Client: What is the target, and how does the starting nanobody sit on it?

Consultant: The target is cyclohexyl-isocyanide hydratase from the Terrabacteria group, possibly just one domain. Structures and binding effects here are all computed rather than measured.

Target: MDIRRLTSEDAVSYRALRLRSLQENPEAFLVTYDSEVSKPIEEIQHKLQPSSKRFTLGCFDKQELVGMVTFVREQHLKTIHKGNIYAMYVSPSCRGQKIGKALMKELVQRASVLEGLEQIGLTVISENRAAKQLYISLGFTVCGLEKNALKYEGQYWDEEKMVLELD

Starting nanobody: EVQLVESGGGLVQPGGSLRLSCAASGRDVDLSDMGWFRQAPGKGRELVASISGFDGNTYYPDSVEGRFTISRDNAKRMVYLQMNSLRAEDTAVYYCAAESVYDRDGSFDYWGQGTQVTVSS

The two are predicted to dock like this:
């Protein structure tokens, strides 16, 4: 198991795992399968370019991408002390919890050395108890609830906002 | 609420140069990643240049690297694409695009109407 930052060379593997995540857990993500599959590969290559604003980590099992998570820094002057975690997914075949925790730890470590960053936020579906327990184990605390935050195929899901204070 | 207006397209001979301009307006557009996309007849759109709103880093695919240069002037709220050594395969409608600073997935959500570039003898 190898965790590293993805680059533009990983765009095909990233899209494949991303599309799988949208098929298996569409309620967990704002992006839809149809919108992701239609994106030009060059747009994905651009988004995977390393930067202090955004980075995506991937976990590889024998050169197969099996997990991913993305960090995005807020850009406005009054919120630039904050960043957010998106697109957390681990392939079911890889027993999620161990890889998920490793990805999150690596993300927090890399984010913690970014100049001026003080908080990392995320949202999680209220019913996703495994993900919430993972984030709590890493020091995240719940700071908000958004009822009916997502609606998909006639069903609603609540989302909880969680925050990790750095240092 | 972001609005993008391209200009500068036209007819040019192979080997020639052309500079496209994009006037960008709207809240926080100077913080947005900006890109130039093109779409040739019968083909999907492709990104040909981008510039980060955060640190100014640029990206080019191999097909245009060394020939195209993206730049921005935040004081004038302009984004430019300098195209040199133009070839027939560069013939396309060129679009300026912007990422929403409020959209967390990093997609290019705002688009101009496009400007035609035609490279022919």
């Amino acid at each position: 198991m190898d965790i590293r930052r993805l680059t533009s060379e990983d765009a095909v593997s990233y899209r494949a795992l991303r599309l799988r995540s949208l098929q298996e857990n569409p309620e967990a993500f704002l992006v839809t399968y149809d919108s992701e599959v239609s994106k030009p590969i060059e747009e994905i290559q651009h988004k995977l370019q390393p930067s202090s604003k955004r980075f995506t980590l991937g976990c590889f099992d024998k050169q197969e991408l099996v997990g991913m998570v993305t960090f995005v820094r807020e850009q406005h002057l009054k919120t630039i002390h904050k960043g957010n975690i998106y697109a957390m997914y681990v392939s079911p075949s890889c027993r999620g919890q161990k890889i998920g925790k490793a990805l999150m730890k690596e993300l927090v470590q890399r984010a913690s050395v970014l100049e001026g960053l003080e908080q990392i936020g995320l949202t999680v579906i209220s019913e996703n108890r495994a993900a919430k327990q993972l984030y709590i184990s890493l020091g995240f605390t719940v700071c908000g609830l958004e009822k009916n935050a997502l609606k998909y195929e006639g069903q609603y899901w609540d989302e909880e906002k969680m925050v990790l204070e750095l240092d | 609420e972001v609005q993008l207006v391209e200009s500068g397209g036209g007819l040019v001979q192979p080997g020639g140069s052309l500079r496209l301009s994009c006037a960008a307006s709207g809240r926080d557009v100077d913080l947005s990643d900006m890109g130039w996309f093109r779409q040739a007849p019968g083909k999907g759109r492709e990104l040909v240049a981008s510039i980060s709103g955060f640190d100014g880093n640029t990206y080019y695919p191999d097909s245009v690297e060394g020939r195209f240069t993206i730049s921005r002037d935040n004081a004038k709220r302009m984004v430019y694409l300098q195209m040199n050594s133009l070839r027939a395969e560069d013939t396309a409608v060129y679009y300026c695009a912007a990422e929403s600073v409020y959209d967390r997935d990093g997609s290019f959500d705002y688009w101009g109407q496009g400007t035609q570039v035609t490279v022919s003898s």

The starting design has no reliably placed pose. Numbering runs sequentially along each chain, not by an antibody scheme.

Client: The first trial combines the binder replacements D55L in CDR2 with V101N and R104I in CDR3, none of these positions having defined contacts. Is that likely to harm binding?

Consultant: Yes, likely harmful. The pose stays uncertain, and no single replacement can be blamed.

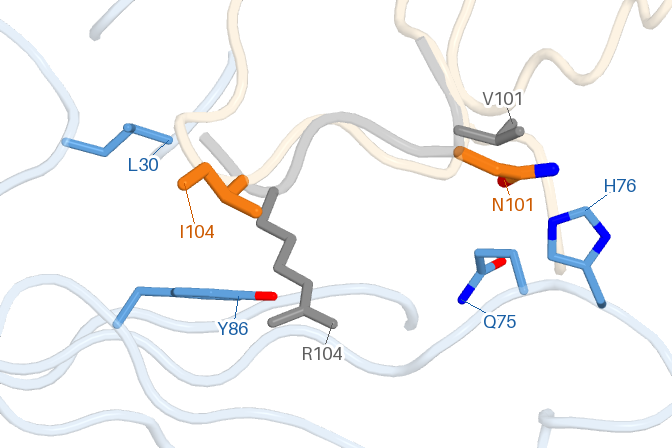
R104I and V101N near target L30, Q75, H76 and Y86, with old side chains gray, new ones orange and target residues blue. These views use one predicted model apiece and draw its polar contacts as dashes; the text follows the consensus of the predictions, so the two can differ.

Client: Binder Y59 in CDR2 also has no defined partner. Would Y59R disrupt binding?

Consultant: No, predicted binding looks undisturbed, though there is still no dependable pose. The starting design stays.

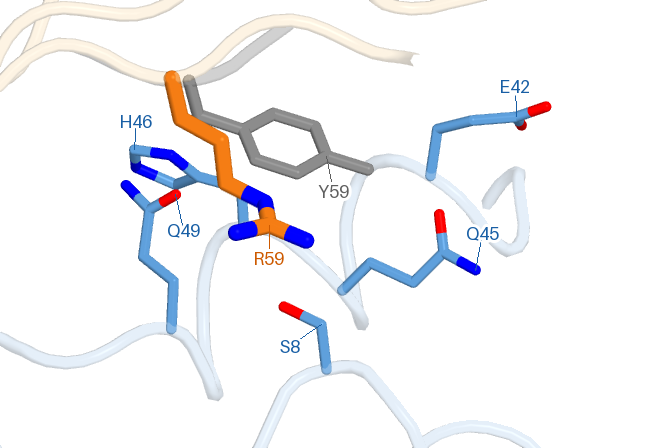
Y59R with target E42, Q45, H46 and Q49.

Client: What verdict would you give Y59F at the same position?

Consultant: Favourable; predicted binding goes up, making this the best design so far. A pose emerges, with F59 against target Q49. Perhaps the site suits a ring without a polar hydroxyl.

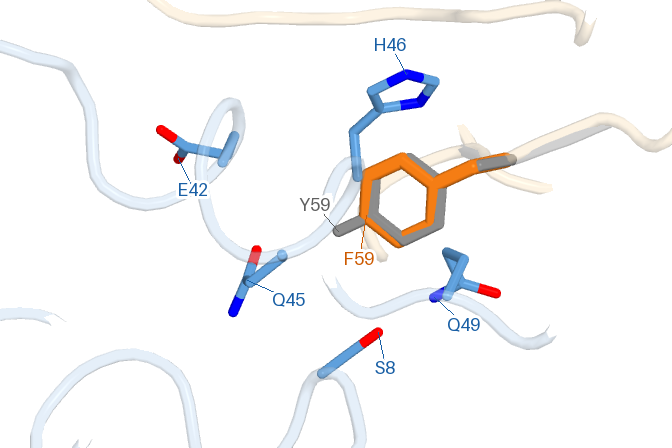
Y59F with target E42, Q45, H46 and Q49.

Client: Binder D55 now hydrogen-bonds to target S52. Is D55Y expected to increase affinity?

Consultant: No; a large decrease is expected, and the pose becomes uncertain. A bulky ring probably cannot reproduce aspartate's short link to that loop.

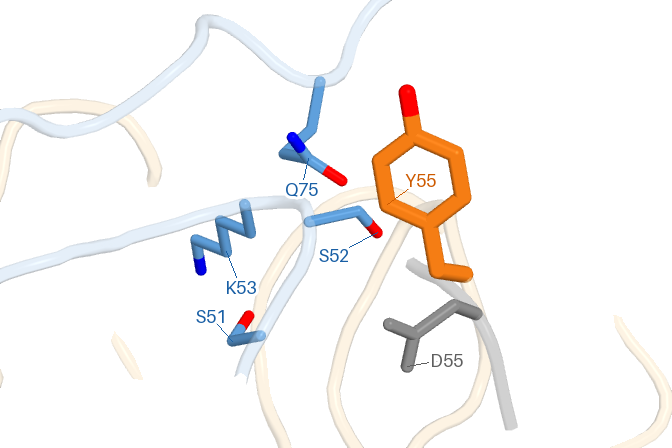
D55Y with target S51, S52, K53 and Q75.

Client: Binder E99 in CDR3 hydrogen-bonds to target H46 and forms salt bridges with target K53 and R54. Does E99R improve binding?

Consultant: No, it makes predicted binding far worse, with no settled pose. Arginine likely brings repulsion to that positive patch.

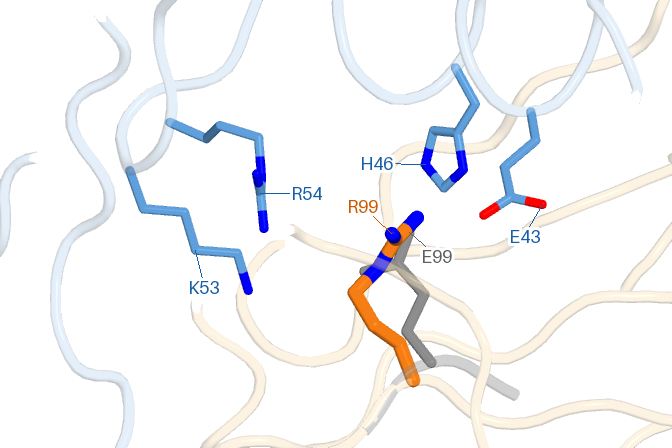
E99R with target H46, K53 and R54.

Client: Binder L31 in CDR1 rests on target H76, and its backbone hydrogen-bonds to Q75. Is L31H likely to be harmful?

Consultant: Yes, likely harmful. Histidine only lies against Q75, and binder L47 loses target H46. A rigid ring may fit this loop less well than leucine.

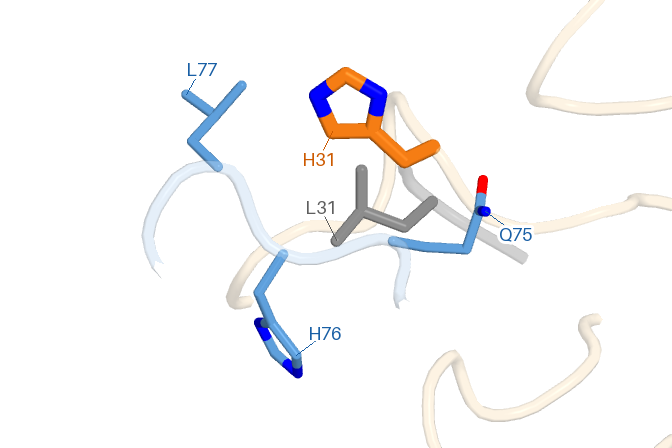
L31H with target Q75, H76 and L77.

Client: Binder D33 in CDR1 touches and hydrogen-bonds to target H46, and pairs with K53. Would D33E disrupt binding?

Consultant: Yes, predicted binding is badly disrupted, and the nanobody cannot be placed reliably. The charge is unchanged, so the extra length is the likely problem.

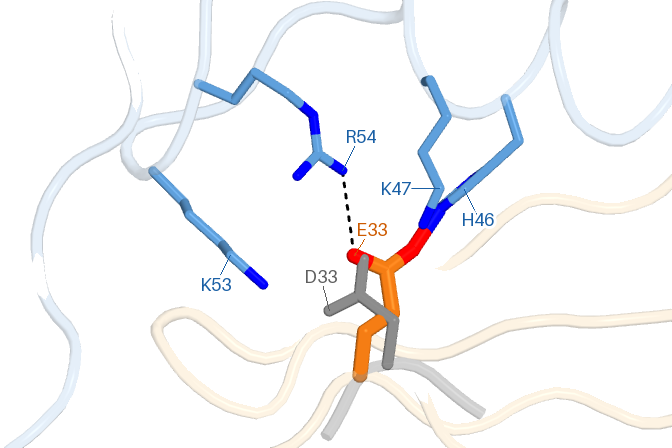
D33E with target H46, K47, K53 and R54.

Client: Binder D105 in CDR3 touches target V31, pairs with K39, sits near the like-charged E36 and makes a backbone hydrogen bond to K47. What is your verdict on D105Y?

Consultant: Neutral; predicted binding is flat, so D105 stays. Tyrosine keeps the backbone bond and lies against target R18, L30 and V31. That packing may offset losing the salt bridge and binder E99's bond to target H46.

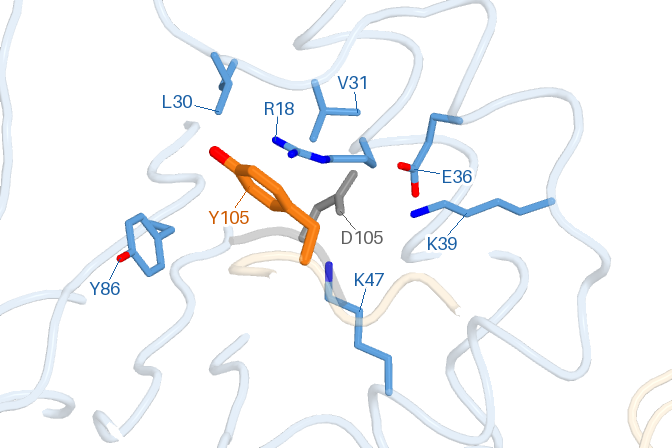
D105Y with target R18, L30, V31, K39 and K47.

Client: Back at binder D33, with its links to target H46 and K53, is D33T expected to increase affinity?

Consultant: Yes, an increase is expected, and this becomes the best design so far. Threonine only grazes H46, so the contacts do not explain the gain. Given glutamate's result, compactness may matter more than charge.

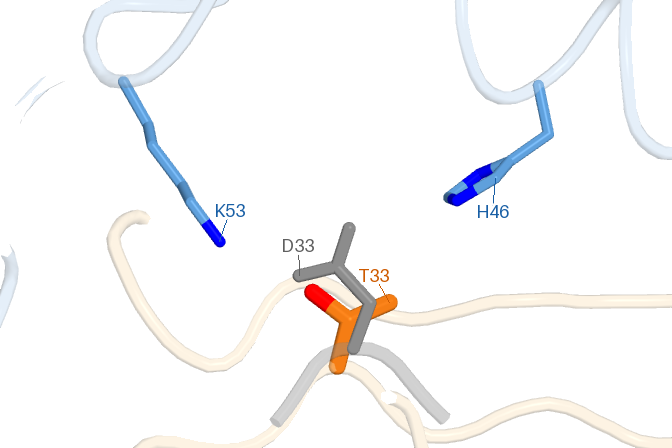
D33T with target H46 and K53.

Client: Binder R104 leans on Y86 in a target strand. Does R104L improve binding?

Consultant: No, predicted binding is far worse, and the pose is no longer dependable. That one contact does not explain why.

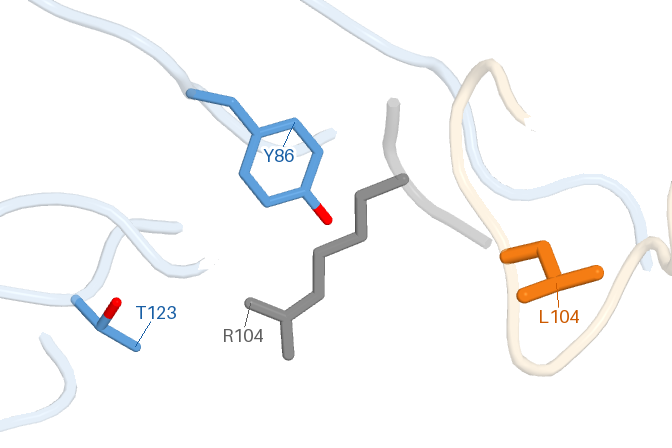
R104L laid onto the earlier design's pose, with target Y86 and T123.

Client: Another trial combines T33D, F54R and R104L. Beforehand, binder T33 grazes target H46, F54 in CDR2 lies against S52, K53, R73, Q75 and I80, and R104 touches Y86. Is the combination likely to be harmful?

Consultant: No, likely very beneficial; all three enter the best design so far. D33 regains its bond and packing with target H46. Binder R54 hydrogen-bonds to target Q75's side chain and backbone and touches I80, while L104 nestles against target V72, N84 and Y86. Binder Y102 gains a hydrogen bond to target H76, and binder L31 loses its backbone bond to Q75. No replacement earns the credit alone, but since R104L fares badly by itself, its effect seems to depend on its companions.

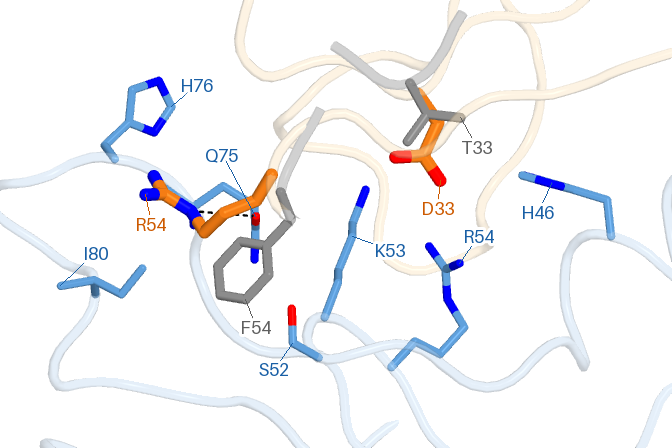
F54R and T33D with target H46, S52, K53, Q75 and I80.

Client: Binder D28 in CDR1 touches and hydrogen-bonds to target H76. Would D28R disrupt binding?

Consultant: Yes, severely, according to the prediction. Arginine keeps both contacts, but binder L47 and E99 lose target H46, and binder D105 loses its backbone bond to target K47. Despite new contacts from binder L31 and D33, this suggests an unfavourable shift across the interface.

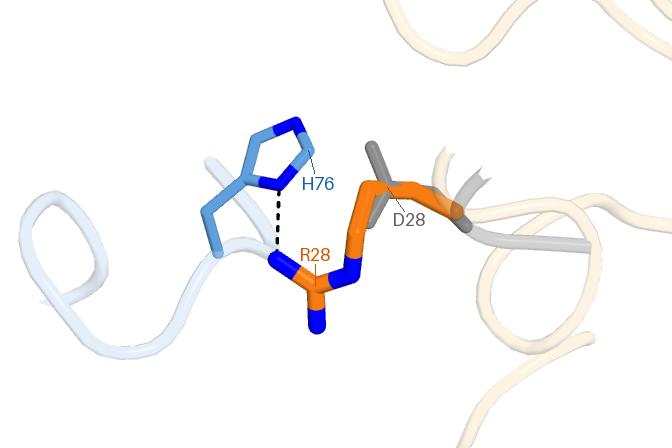
D28R with target H76.

Client: Binder S107 in CDR3 hydrogen-bonds to target K39. What verdict would you give S107D?

Consultant: Unfavourable; predicted binding goes down. Aspartate forms salt bridges with target K39 and K47 but sits close to E43, whose repulsion may outweigh them.

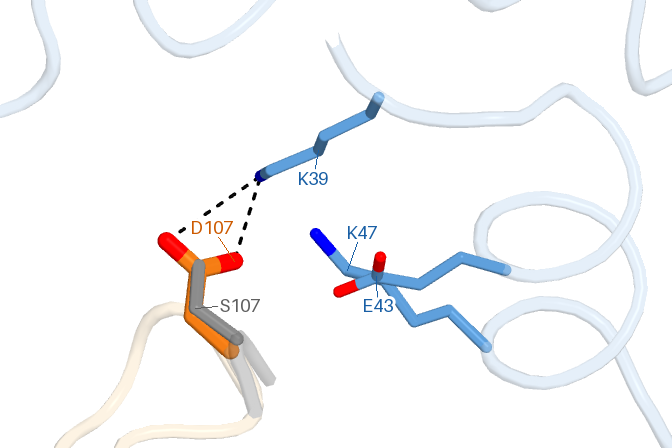
S107D with target K39, E43 and K47.

Client: Binder F108 in CDR3 lies against E43 and H46 on a target helix. Is F108L expected to increase affinity?

Consultant: No; a large decrease is expected, with no reliable pose. Leucine probably lacks the broad, flat surface needed to cover that helix.

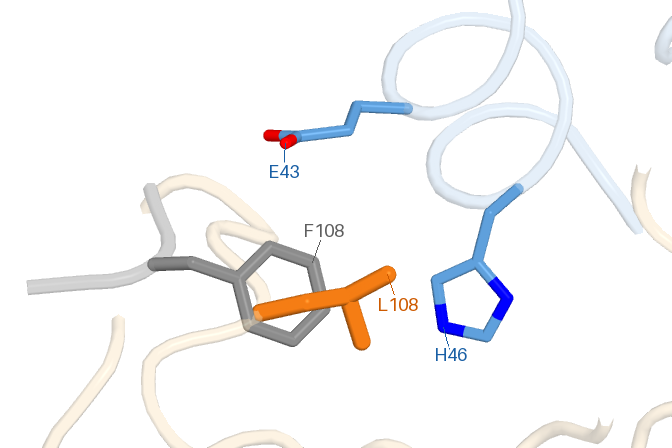
F108L with target E43 and H46.

Client: Binder L31 still rests on target H76. Does L31F improve binding?

Consultant: No, it makes predicted binding worse. Phenylalanine only brushes target Q75, and binder V101 and Y102 lose their contacts with H76. As with histidine, a ring seems to fit poorly.

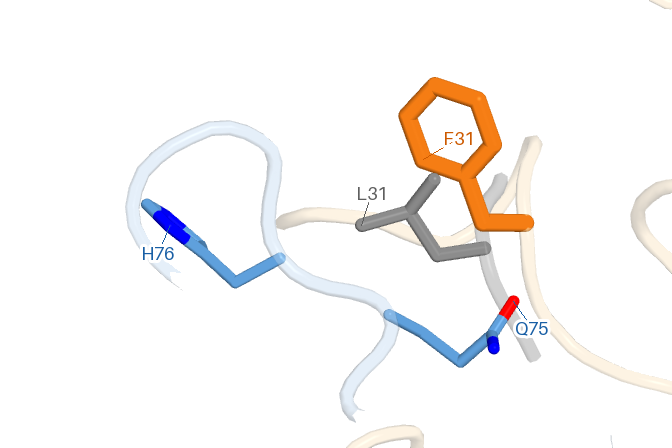
L31F with target Q75 and H76.

Client: Binder E99 still engages target H46, K53 and R54. Is E99D likely to be harmful?

Consultant: No, likely beneficial, giving a new best design so far. Aspartate retains only the K53 salt bridge, but binder L104's backbone gains a hydrogen bond to target R54. The shorter acid may let CDR3 settle better while preserving its charge.

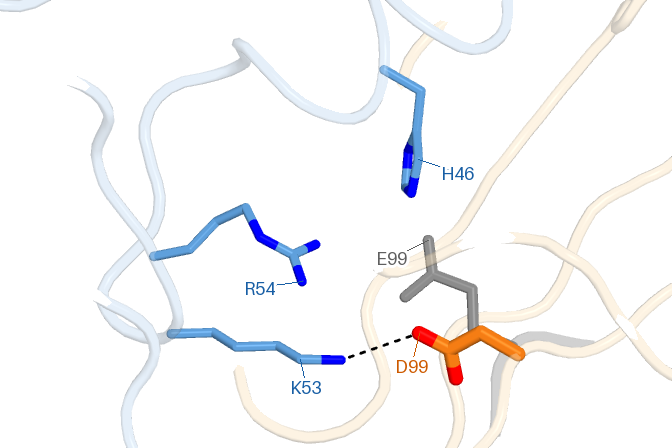
E99D with target H46, K53 and R54.

Client: Binder L31 touches target H76, and D99 pairs with K53. Binder D105 now forms salt bridges with target R18, K39 and K47, hydrogen-bonds to K47 and Y86, and touches V31. Would L31S, D99Q and D105L together disrupt binding?

Consultant: Yes, predicted binding is badly disrupted, and the pose becomes uncertain. Removing two acids facing positive residues is a plausible cause, but the three effects cannot be separated.

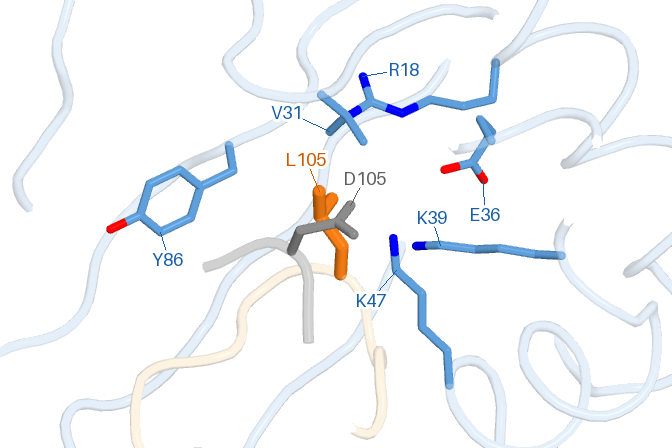
D105L with target R18, V31, K39, K47 and Y86.

Client: Which design is best overall?

Consultant: The one carrying F54R, Y59F, E99D and R104L, with D33 restored. It has a confidently modelled interface and is predicted to bind far better than the start.

Its sequence: EVQLVESGGGLVQPGGSLRLSCAASGRDVDLSDMGWFRQAPGKGRELVASISGRDGNTFYPDSVEGRFTISRDNAKRMVYLQMNSLRAEDTAVYYCAADSVYDLDGSFDYWGQGTQVTVSS

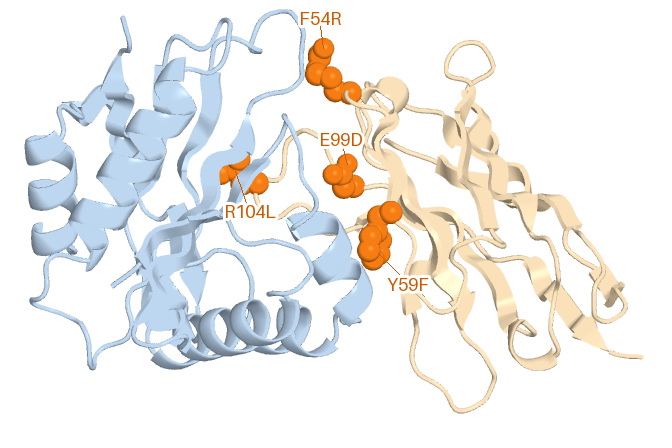
The whole final complex, target pale blue and binder pale orange, with side chains that differ from the start as orange spheres.

Client: So what does this target want from a binder?

Consultant: The predictions favor covering the target helix from E42 to H46 with binder F59 and F108, supported by framework F37 and L47, and keeping a compact residue at binder 33. They favor a short acid at binder 99 facing target K53. Binder D105 meets target R18, K39 and K47, although tyrosine is tolerated there in an earlier design.

Along the target's loops, they favor binder D55 at S52, and binder D28, L31 and Y102 around H76. Binder R54 at target Q75 and binder L104 on the target's strands are supported only as a combination, alongside D33.

They argue against arginine at binder 28 or 99, rings at 31, tyrosine at 55, glutamate at 33, aspartate at 107 and leucine at 108. Extra salt bridges alone do not ensure better predicted binding.